# Nanobody variants against a ChsH2 OB-fold protein

The target is a ChsH2 C-terminal OB-fold domain-containing protein from Pseudomonadota.

Target sequence: MTLPLLKPALYRAEGTPGEPGRPALLGGACRCGHTFFPWQTYGCERCGGHGDALTPLALGGRGTVESSAVVHLHPAADRLTPFTIAAIRLDDGPVVRTLVTRQDGDAPLTPGDRVVAVLVQAGDASDLRFTRAD

Starting nanobody, numbered sequentially along the chain: EVKLVESGGGLVQPGGSLRLSCAASGFTFRDYAMGWYRQTPGKQRDLVADIIVGAFISYGDSVKGRFTISRDNTKNTVYLQMNSLKPEDTAVYYCAAFDISWEGEDYWGQGTQVTVSS

The two are predicted to dock like this:
């Protein structure tokens, strides 16, 4: 039984060739060499390229923590606090800021920690989280 | 006000075809992923197809090769061409729009019935 994805514009359950067992994040690449997330056609943030300068790129779900923060207050009634967000540099290039799942007793995330994408149940949907690799 | 209005549903014999349309208004269409989902009584909604602007297209396994999703950003419309219809395709079909931001809202239409029966 597979729950529908909470944010299907941002990720897919099907992985990339390099990470076939992990969800993929839906990003893009610019002719100038910049990679970005999420996929959009307004223009490359590095060079301003647009149109056919931009190519869709599924990004592997593996990365490294650059920073993290615990969020204690959030206006959404359906989001439990506290929760952890992190800036994660994907191995494929872009930095994404998203939720990180920790098991009880795990040490806090620190810069340099390796993380991988997983899908978890979030209410009636599947949602992407990053979790410590090893 | 955000609106997603599905049309094109109906009764069709097995092997037949239908084309669904979903007209969108009240938001910046190109910023959203668009999708079609279906639901039969007693079951969860299933992905039929989704499409991001000019990119990433997915189909549910049971519809690959028979259904084609497309979108026209100039008309703010997403389409679902359904060919070789089978009785198991009988469902309410929903148009959905999903924000490309983590914090954005998603929108759903009211649905259109497709019935495949001889």
């Amino acid at each position: 039984m597979t729950l529908p994805l909470l944010k299907p514009a941002l990720y897919r359950a099907e992985g990339t060739p390099g990470e076939p067992g992990r969800p993929a994040l839906l990003g893009g690449a610019c002719r100038c060499g910049h990679t970005f997330f999420p996929w959009q056609t307004y223009g490359c943030e590095r060079c301003g390229g647009h149109g056919d300068a931009l190519t869709p790129l599924a990004l592997g779900g593996r990365g490294t923590v650059e920073s993290s923060a615990v969020v204690h207050l959030h206006p959404a009634a359906d989001r439990l606090t506290p929760f952890t967000i992190a800036a994660i540099r994907l191995d494929d290039g872009p930095v994404v800021r998203t939720l990180v799942t920790r098991q009880d007793g795990d040490a806090p995330l620190t810069p340099g920690d390796r993380v991988v994408a997983v899908l978890v149940q979030a209410g009636d949907a599947s949602d992407l989280r990053f979790t410590r690799a090893d | 006000e955000v609106k997603l209005v599905e049309s094109g549903g109906g009764l069709v014999q097995p092997g037949g075809s239908l084309r669904l349309s979903c007209a969108a208004s009240g938001f910046t269409f190109r910023d959203y992923a668009m999708g079609w989902y279906r639901q039969t009584p007693g079951k969860q909604r299933d992905l039929v197809a989704d499409i991001i602007v000019g990119a990433f297209i997915s189909y549910g396994d049971s519809v690959k090769g028979r259904f084609t999703i497309s979108r026209d950003n100039t008309k703010n419309t997403v389409y679902l061409q359904m060919n070789s219809l089978k009785p198991e395709d009988t469902a309410v079909y929903y148009c959905a729009a999903f924000d490309i931001s983590w914090e954005g809202e998603d929108y759903w239409g009211q649905g259109t019935q497709v019935t495949v029966s001889s």

All structures and outcomes here are computed predictions rather than measurements, and real binding may differ.

## D50S+F56I

In the starting nanobody's CDR2, Asp50 forms a salt bridge with target Arg12. Binder Phe56 hydrogen-bonds to that arginine through its backbone and rests against target Leu26, Trp39, Pro56, Leu57 and Ala58. What follows from D50S+F56I?

Prediction: The variant is predicted to bind far worse, so the start remains the working design. No reliable pose emerges. Losing a charge pair and a broad aromatic surface could each be costly, but their effects cannot be separated.

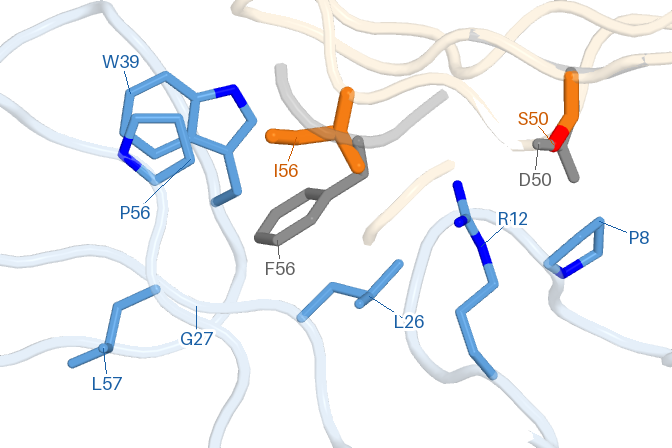
D50S+F56I overlaid on the earlier pose near target Arg12, Leu26, Trp39 and Pro56, with old side chains gray, new ones orange and target residues blue. In every panel, a dashed line is a polar contact in that particular model; only those that persist from model to model count as bonds in the text.

## G54M+I57Q

Neither Gly54 nor Ile57 in the binder's CDR2 keeps steady contact with the target. Does it matter if they become methionine and glutamine?

Prediction: The modelled interaction gets much weaker, and the variant is dropped. It cannot be placed on the target with confidence, and the contacts do not explain why.

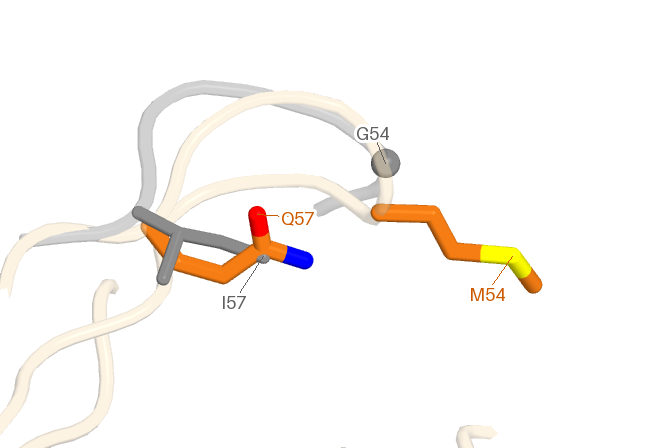
G54M+I57Q on the earlier pose, with no target residue close enough to draw.

## R30I+D106I

Binder Arg30 in CDR1 hydrogen-bonds to target Thr41, while Asp106 in CDR3 forms a salt bridge with target Lys7. How does isoleucine fare at both positions?

Prediction: This pair comes out far behind in the prediction and is not kept. Its binding geometry is uncertain. An isoleucine side chain can make neither polar interaction, which may account for the decline.

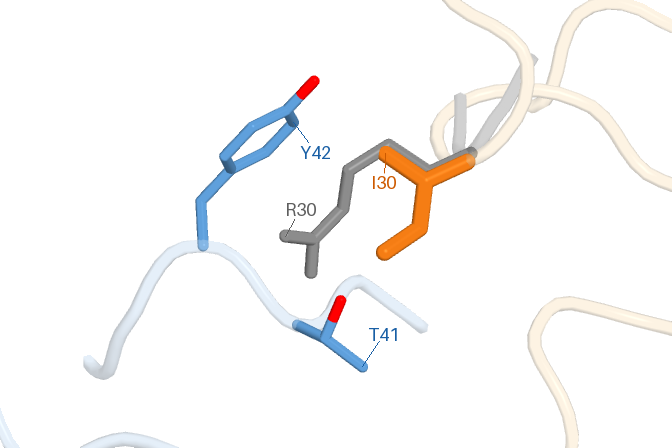
R30I on the earlier pose, beside target Thr41 and Tyr42.

## I52L

Ile52 in the binder's CDR2 lies against target Ala9 and Trp39. What happens with its isomer, leucine?

Prediction: I52L is predicted to bind far better and becomes the working design. Leu52 keeps both contacts and also reaches target Leu26. Leucine branches one carbon farther from the backbone, which probably fits it better to this hydrophobic patch without adding bulk.

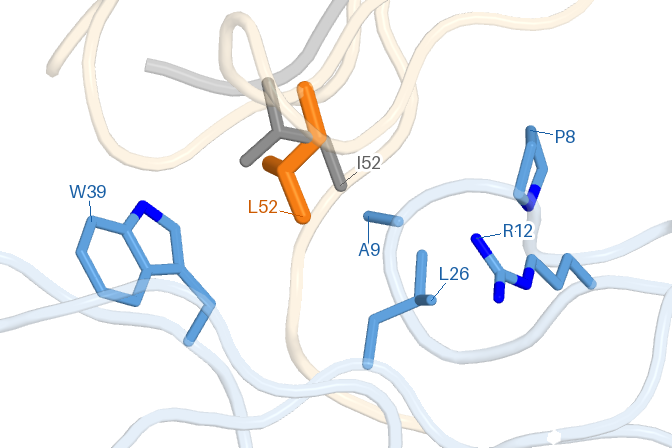
I52L among target Pro8, Ala9, Arg12, Leu26 and Trp39.

## D50F+D106S

In the working design, binder Asp50 only grazes target Pro8, while binder Asp106 still pairs with target Lys7. What is the effect of D50F+D106S?

Prediction: A much weaker modelled interaction results, and both aspartates stay. The variant has no dependable pose. Serine cannot supply the negative charge that suits target Lys7, and phenylalanine may crowd position 50, so either could be responsible.

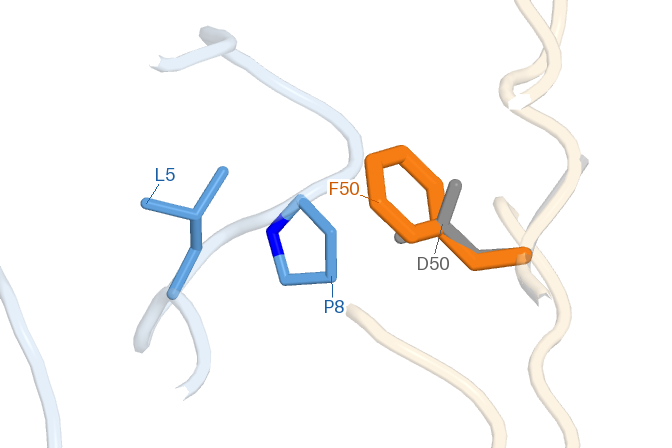
D50F overlaid on the earlier pose near target Leu5 and Pro8.

## R30S+I100A

Binder Arg30 hydrogen-bonds to target Thr41 and leans on target Tyr42. In CDR3, Ile100 sits against target Ala9 and Pro38. How do the smaller serine and alanine compare?

Prediction: The variant falls far behind in the prediction and is set aside. Ser30 has no steady contact, and Ala100 merely brushes target Ala9, Leu10, Pro38 and Trp39. Binder Leu52 also loses its packing against target Trp39, suggesting that the interface loosens beyond the substituted sites.

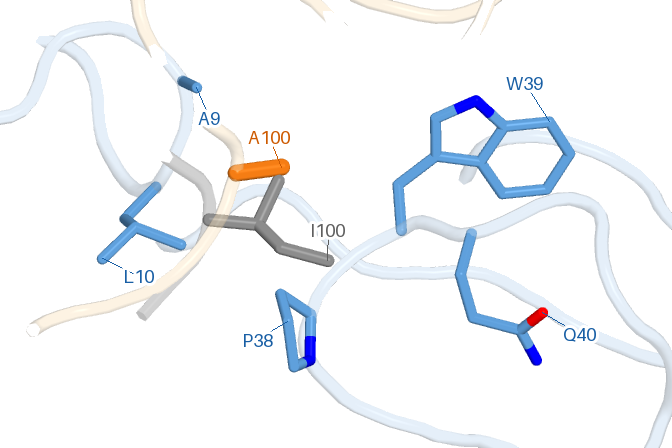
I100A with target Ala9, Leu10, Pro38, Trp39 and Gln40.

## G104P+D106E

Two CDR3 residues hold target Lys7: Gly104 through a backbone hydrogen bond and Asp106 through a salt bridge. What if they become proline and glutamate?

Prediction: Binding is predicted to be far worse, leaving the working design unchanged. The complex has no trustworthy arrangement. Proline restricts the backbone and lacks an amide hydrogen, while glutamate carries the same charge farther out. Either might disturb the fit around the lysine.

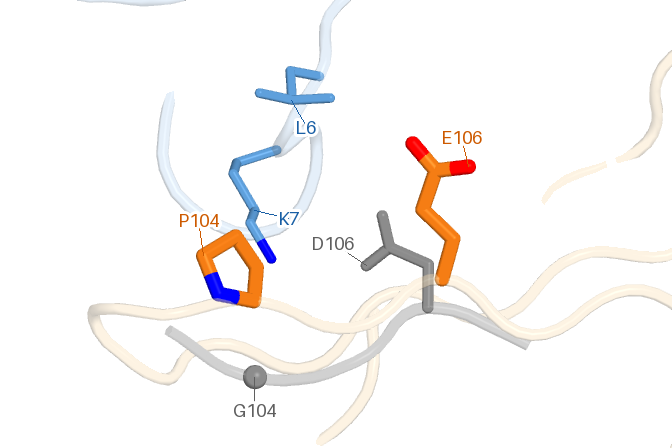
G104P+D106E on the earlier pose, next to target Leu6 and Lys7.

## F98L+D99W

In the binder's CDR3, Phe98 rests on target Pro8, and Asp99 lightly touches target Ala9 and Leu10. Where does F98L+D99W land?

Prediction: It lands far behind in the prediction and is discarded. Its contacts cannot be assigned reliably. Aromatic rings often stack well on proline, so leucine may be a poorer partner, and tryptophan may be too large for position 99.

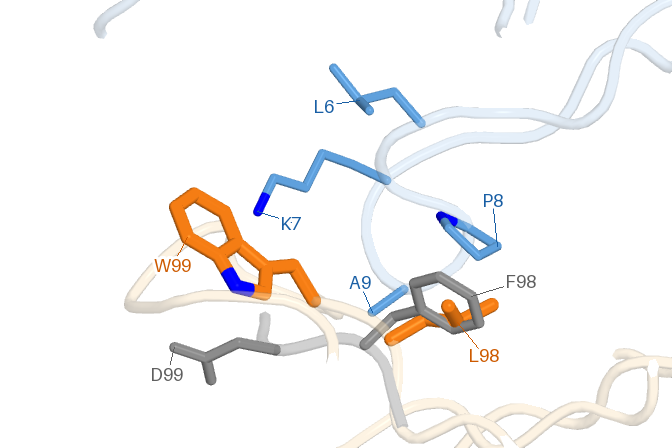
F98L+D99W on the earlier pose, along target Leu6, Lys7, Pro8 and Ala9.

## D31W+L52I

Asp31 in CDR1 both hydrogen-bonds to and lies against target Tyr42. Binder Leu52 contacts target Ala9, Leu26 and Trp39. What does D31W+L52I do?

Prediction: The modelled interaction weakens sharply, so Asp31 and Leu52 remain. The pose is uncertain. Undoing the favorable I52L probably contributes, which leaves the tryptophan's own effect unknown.

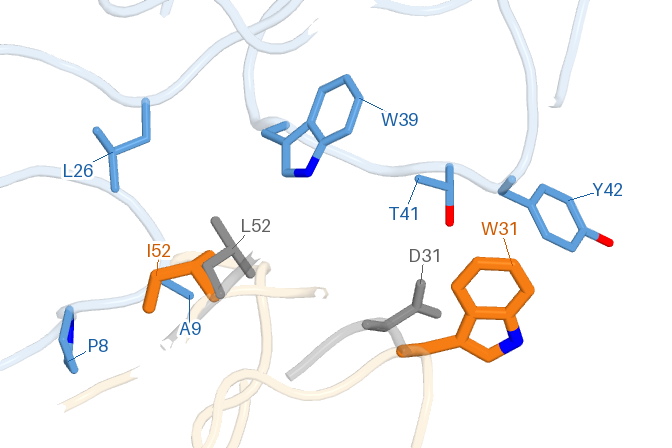
D31W+L52I with target Ala9, Leu26, Trp39, Thr41 and Tyr42.

## F56M

Binder Phe56 covers Leu26, Pro56, Leu57 and Ala58 on the target's strands. How does methionine, another large hydrophobic residue, compare?

Prediction: F56M is predicted to bind far worse and is not carried forward. No convincing pose is found. This lone substitution suggests that hydrophobicity is not enough and that the patch prefers a flat, rigid ring to a flexible chain.

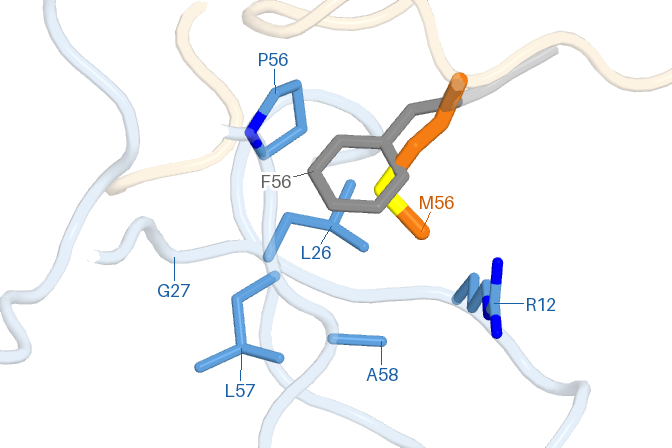
F56M overlaid on the earlier pose by target Leu26, Pro56, Leu57 and Ala58.

## L52I+W102F

Trp102 in CDR3 nestles among target Leu10, Tyr11, Phe37, Val96 and Thr98 and hydrogen-bonds to the backbone of target Arg97. Binder Leu52 meets target Ala9, Leu26 and Trp39. What comes of L52I+W102F?

Prediction: The variant comes out far behind in the prediction, and the working design stands. Its placement is unreliable. Phenylalanine is smaller than tryptophan and lacks its hydrogen-bond donor, but L52I alone might explain the result.

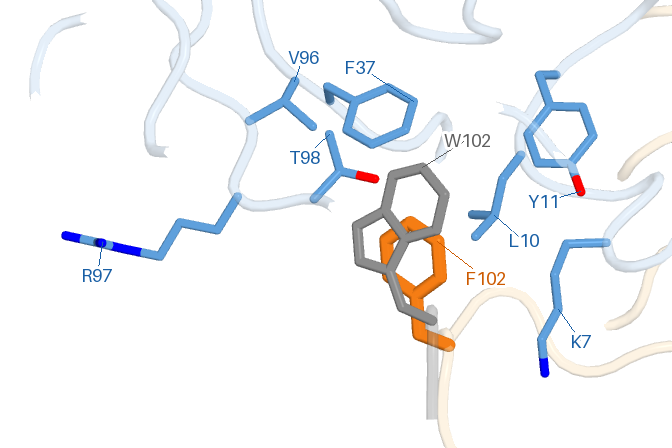
W102F among target Leu10, Tyr11, Phe37, Val96, Arg97 and Thr98.

## T28K+F56V

Thr28 in CDR1 just grazes target Tyr42, while binder Phe56 spans target Leu26, Pro56, Leu57 and Ala58. What happens with lysine and valine in their places?

Prediction: The modelled interaction becomes far weaker, and neither substitution is kept. No clear binding mode appears. Valine is probably too short to cover the ring's patch, although a cost from the lysine cannot be excluded.

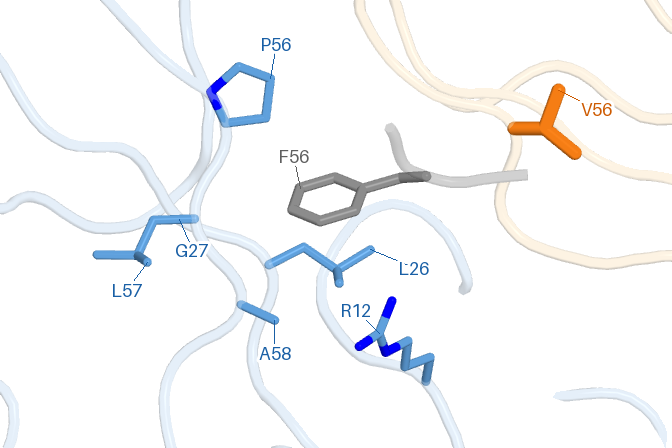
F56V on the earlier pose, facing target Leu26, Pro56, Leu57 and Ala58.

## T28I+F56L

Binder Thr28 again starts at the edge of target Tyr42, with binder Phe56 on the patch around target Leu26 and Pro56. How do isoleucine and leucine perform?

Prediction: This variant is also predicted to bind far worse and is dropped. It too lacks a credible pose. The share due to T28I is unknown, but methionine, valine and leucine all point toward a need for the ring at position 56.

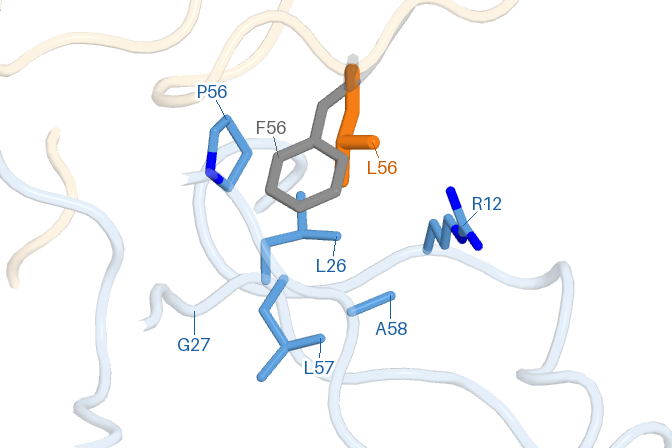
F56L on the earlier pose, near target Leu26, Pro56, Leu57 and Ala58.

## R30T+D99S

Binder Arg30 hydrogen-bonds to target Thr41 and lies along target Tyr42, while binder Asp99 skims target Ala9 and Leu10. What do the neutral threonine and serine bring?

Prediction: The modelled interaction gets stronger, and both substitutions join I52L in the working design. Thr30 only brushes target Tyr42, and Ser99 keeps the same faint contacts, but binder Val53 gains packing against target Thr41. The loops may settle differently, or removing a charge near nonpolar residues may help. The arginine's hydrogen bond appears dispensable here.

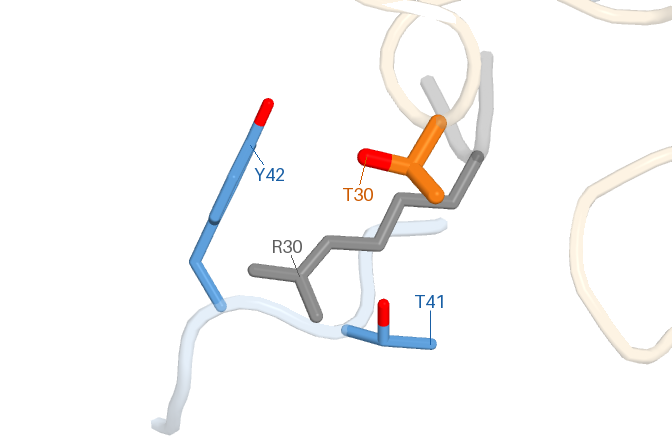
R30T beside target Thr41 and Tyr42.

## A33Q+I100P

Ala33 in CDR1 sits against target Ala9. Binder Ile100 now makes only glancing contact with target Ala9, Leu10, Pro38, Trp39 and Gln40. How does A33Q+I100P fare?

Prediction: It comes out behind in the prediction and is not adopted. Gln33 contacts target Pro8 and Ala9 and hydrogen-bonds to the backbone of that proline, while Pro100 stays loosely engaged. Binder Asp31 gains a hydrogen bond to target Thr41. However, binder Asp50 loses the salt bridge to target Arg12 that the working design has regained, and binder Leu52 and Val53 lose packing against target Ala9 and Thr41, respectively. These losses seem to outweigh the new bonds.

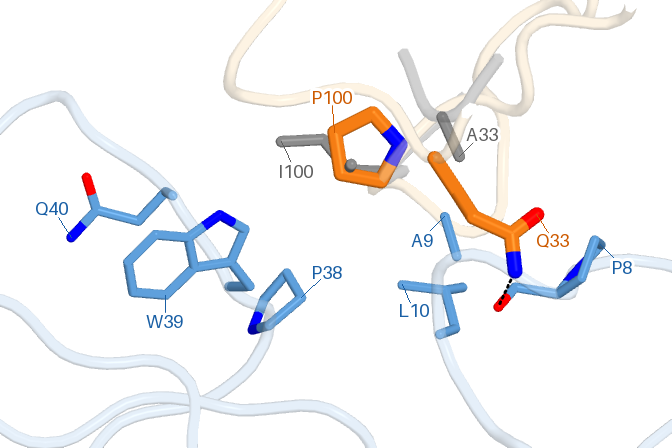
A33Q+I100P with target Pro8, Ala9, Leu10, Pro38 and Trp39.

## G54E+I100K

Binder Gly54 lightly touches target Pro56, and binder Ile100 skims the target loops at Ala9, Leu10 and Pro38 through Gln40. What happens when they become glutamate and lysine?

Prediction: The variant is predicted to bind better and takes over as the working design. Lys100 lies against target Trp39 and hydrogen-bonds to its backbone, whereas Glu54 has no steady partner. Binder Val53 gains packing against target Pro56 but gives up its backbone hydrogen bond to target Trp39. Binder Asp50 loses its salt bridge, and binder Leu52 its packing against target Ala9. Lysine's long nonpolar stem and polar tip plausibly suit this site, though neither substitution is tested alone.

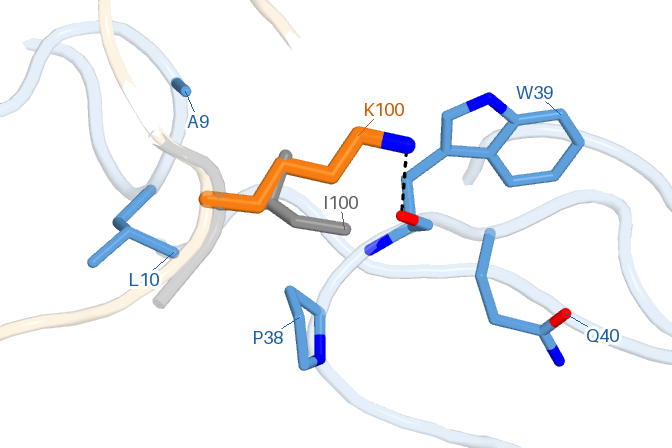
I100K near target Ala9, Leu10, Pro38, Trp39 and Gln40.

## A33V

The methyl group of binder Ala33 meets target Ala9. What does the larger valine do there?

Prediction: The modelled interaction gets far weaker, so alanine stays. Val33 contacts both Pro8 and Ala9 of the target. Binder Lys100 trades its packing against target Trp39 for target Ala9, and binder Leu52 loses its packing against target Leu26. As may also happen with glutamine, extra bulk here seems to shift neighboring residues off their partners.

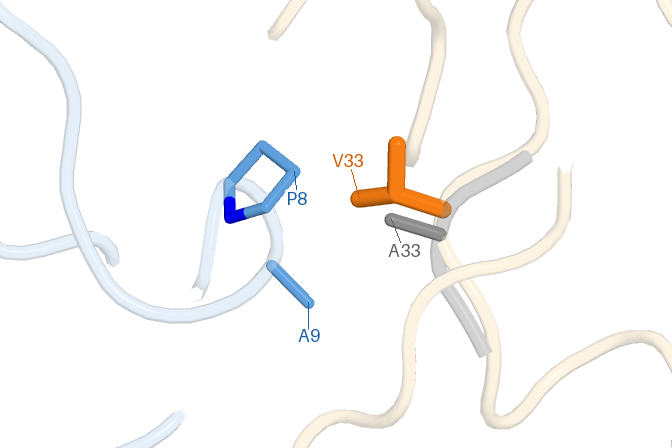
A33V against target Pro8 and Ala9.

## R30T+I52L+G54E+D99S+I100K

The working design with these five substitutions ranks best overall and is predicted to bind far better than the start.

Final sequence: EVKLVESGGGLVQPGGSLRLSCAASGFTFTDYAMGWYRQTPGKQRDLVADILVEAFISYGDSVKGRFTISRDNTKNTVYLQMNSLKPEDTAVYYCAAFSKSWEGEDYWGQGTQVTVSS

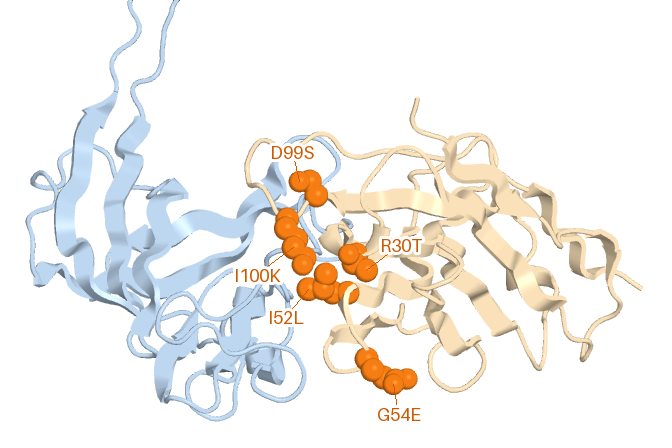
The whole final complex, with the target pale blue, the binder pale orange and side chains that differ from the start as orange spheres.

## What this target wants from a binder

The predictions favor closely fitted hydrophobic side chains in CDR2: leucine at 52 against target Leu26 and Trp39, and phenylalanine at 56 across target Leu26, Pro56, Leu57 and Ala58. In CDR1 they favor a small alanine at 33, facing target Ala9. Single substitutions support all three preferences.

The other preferences rest on contacts and paired substitutions, so they are less certain. In CDR3, aromatic Phe98 covers target Pro8, Trp102 fills the site around target Tyr11 and Phe37, and Lys100 engages target Trp39. Binder Asp106 and the backbones of Ser101 and Gly104 hold target Lys7, while binder Asp31 hydrogen-bonds to target Tyr42.

The predictions argue against isoleucine at binder position 52, nonaromatic replacements at 56, added bulk at 33 and, more tentatively, changes to the residues holding target Lys7. A new local contact is not expected to help if it displaces the packing around it.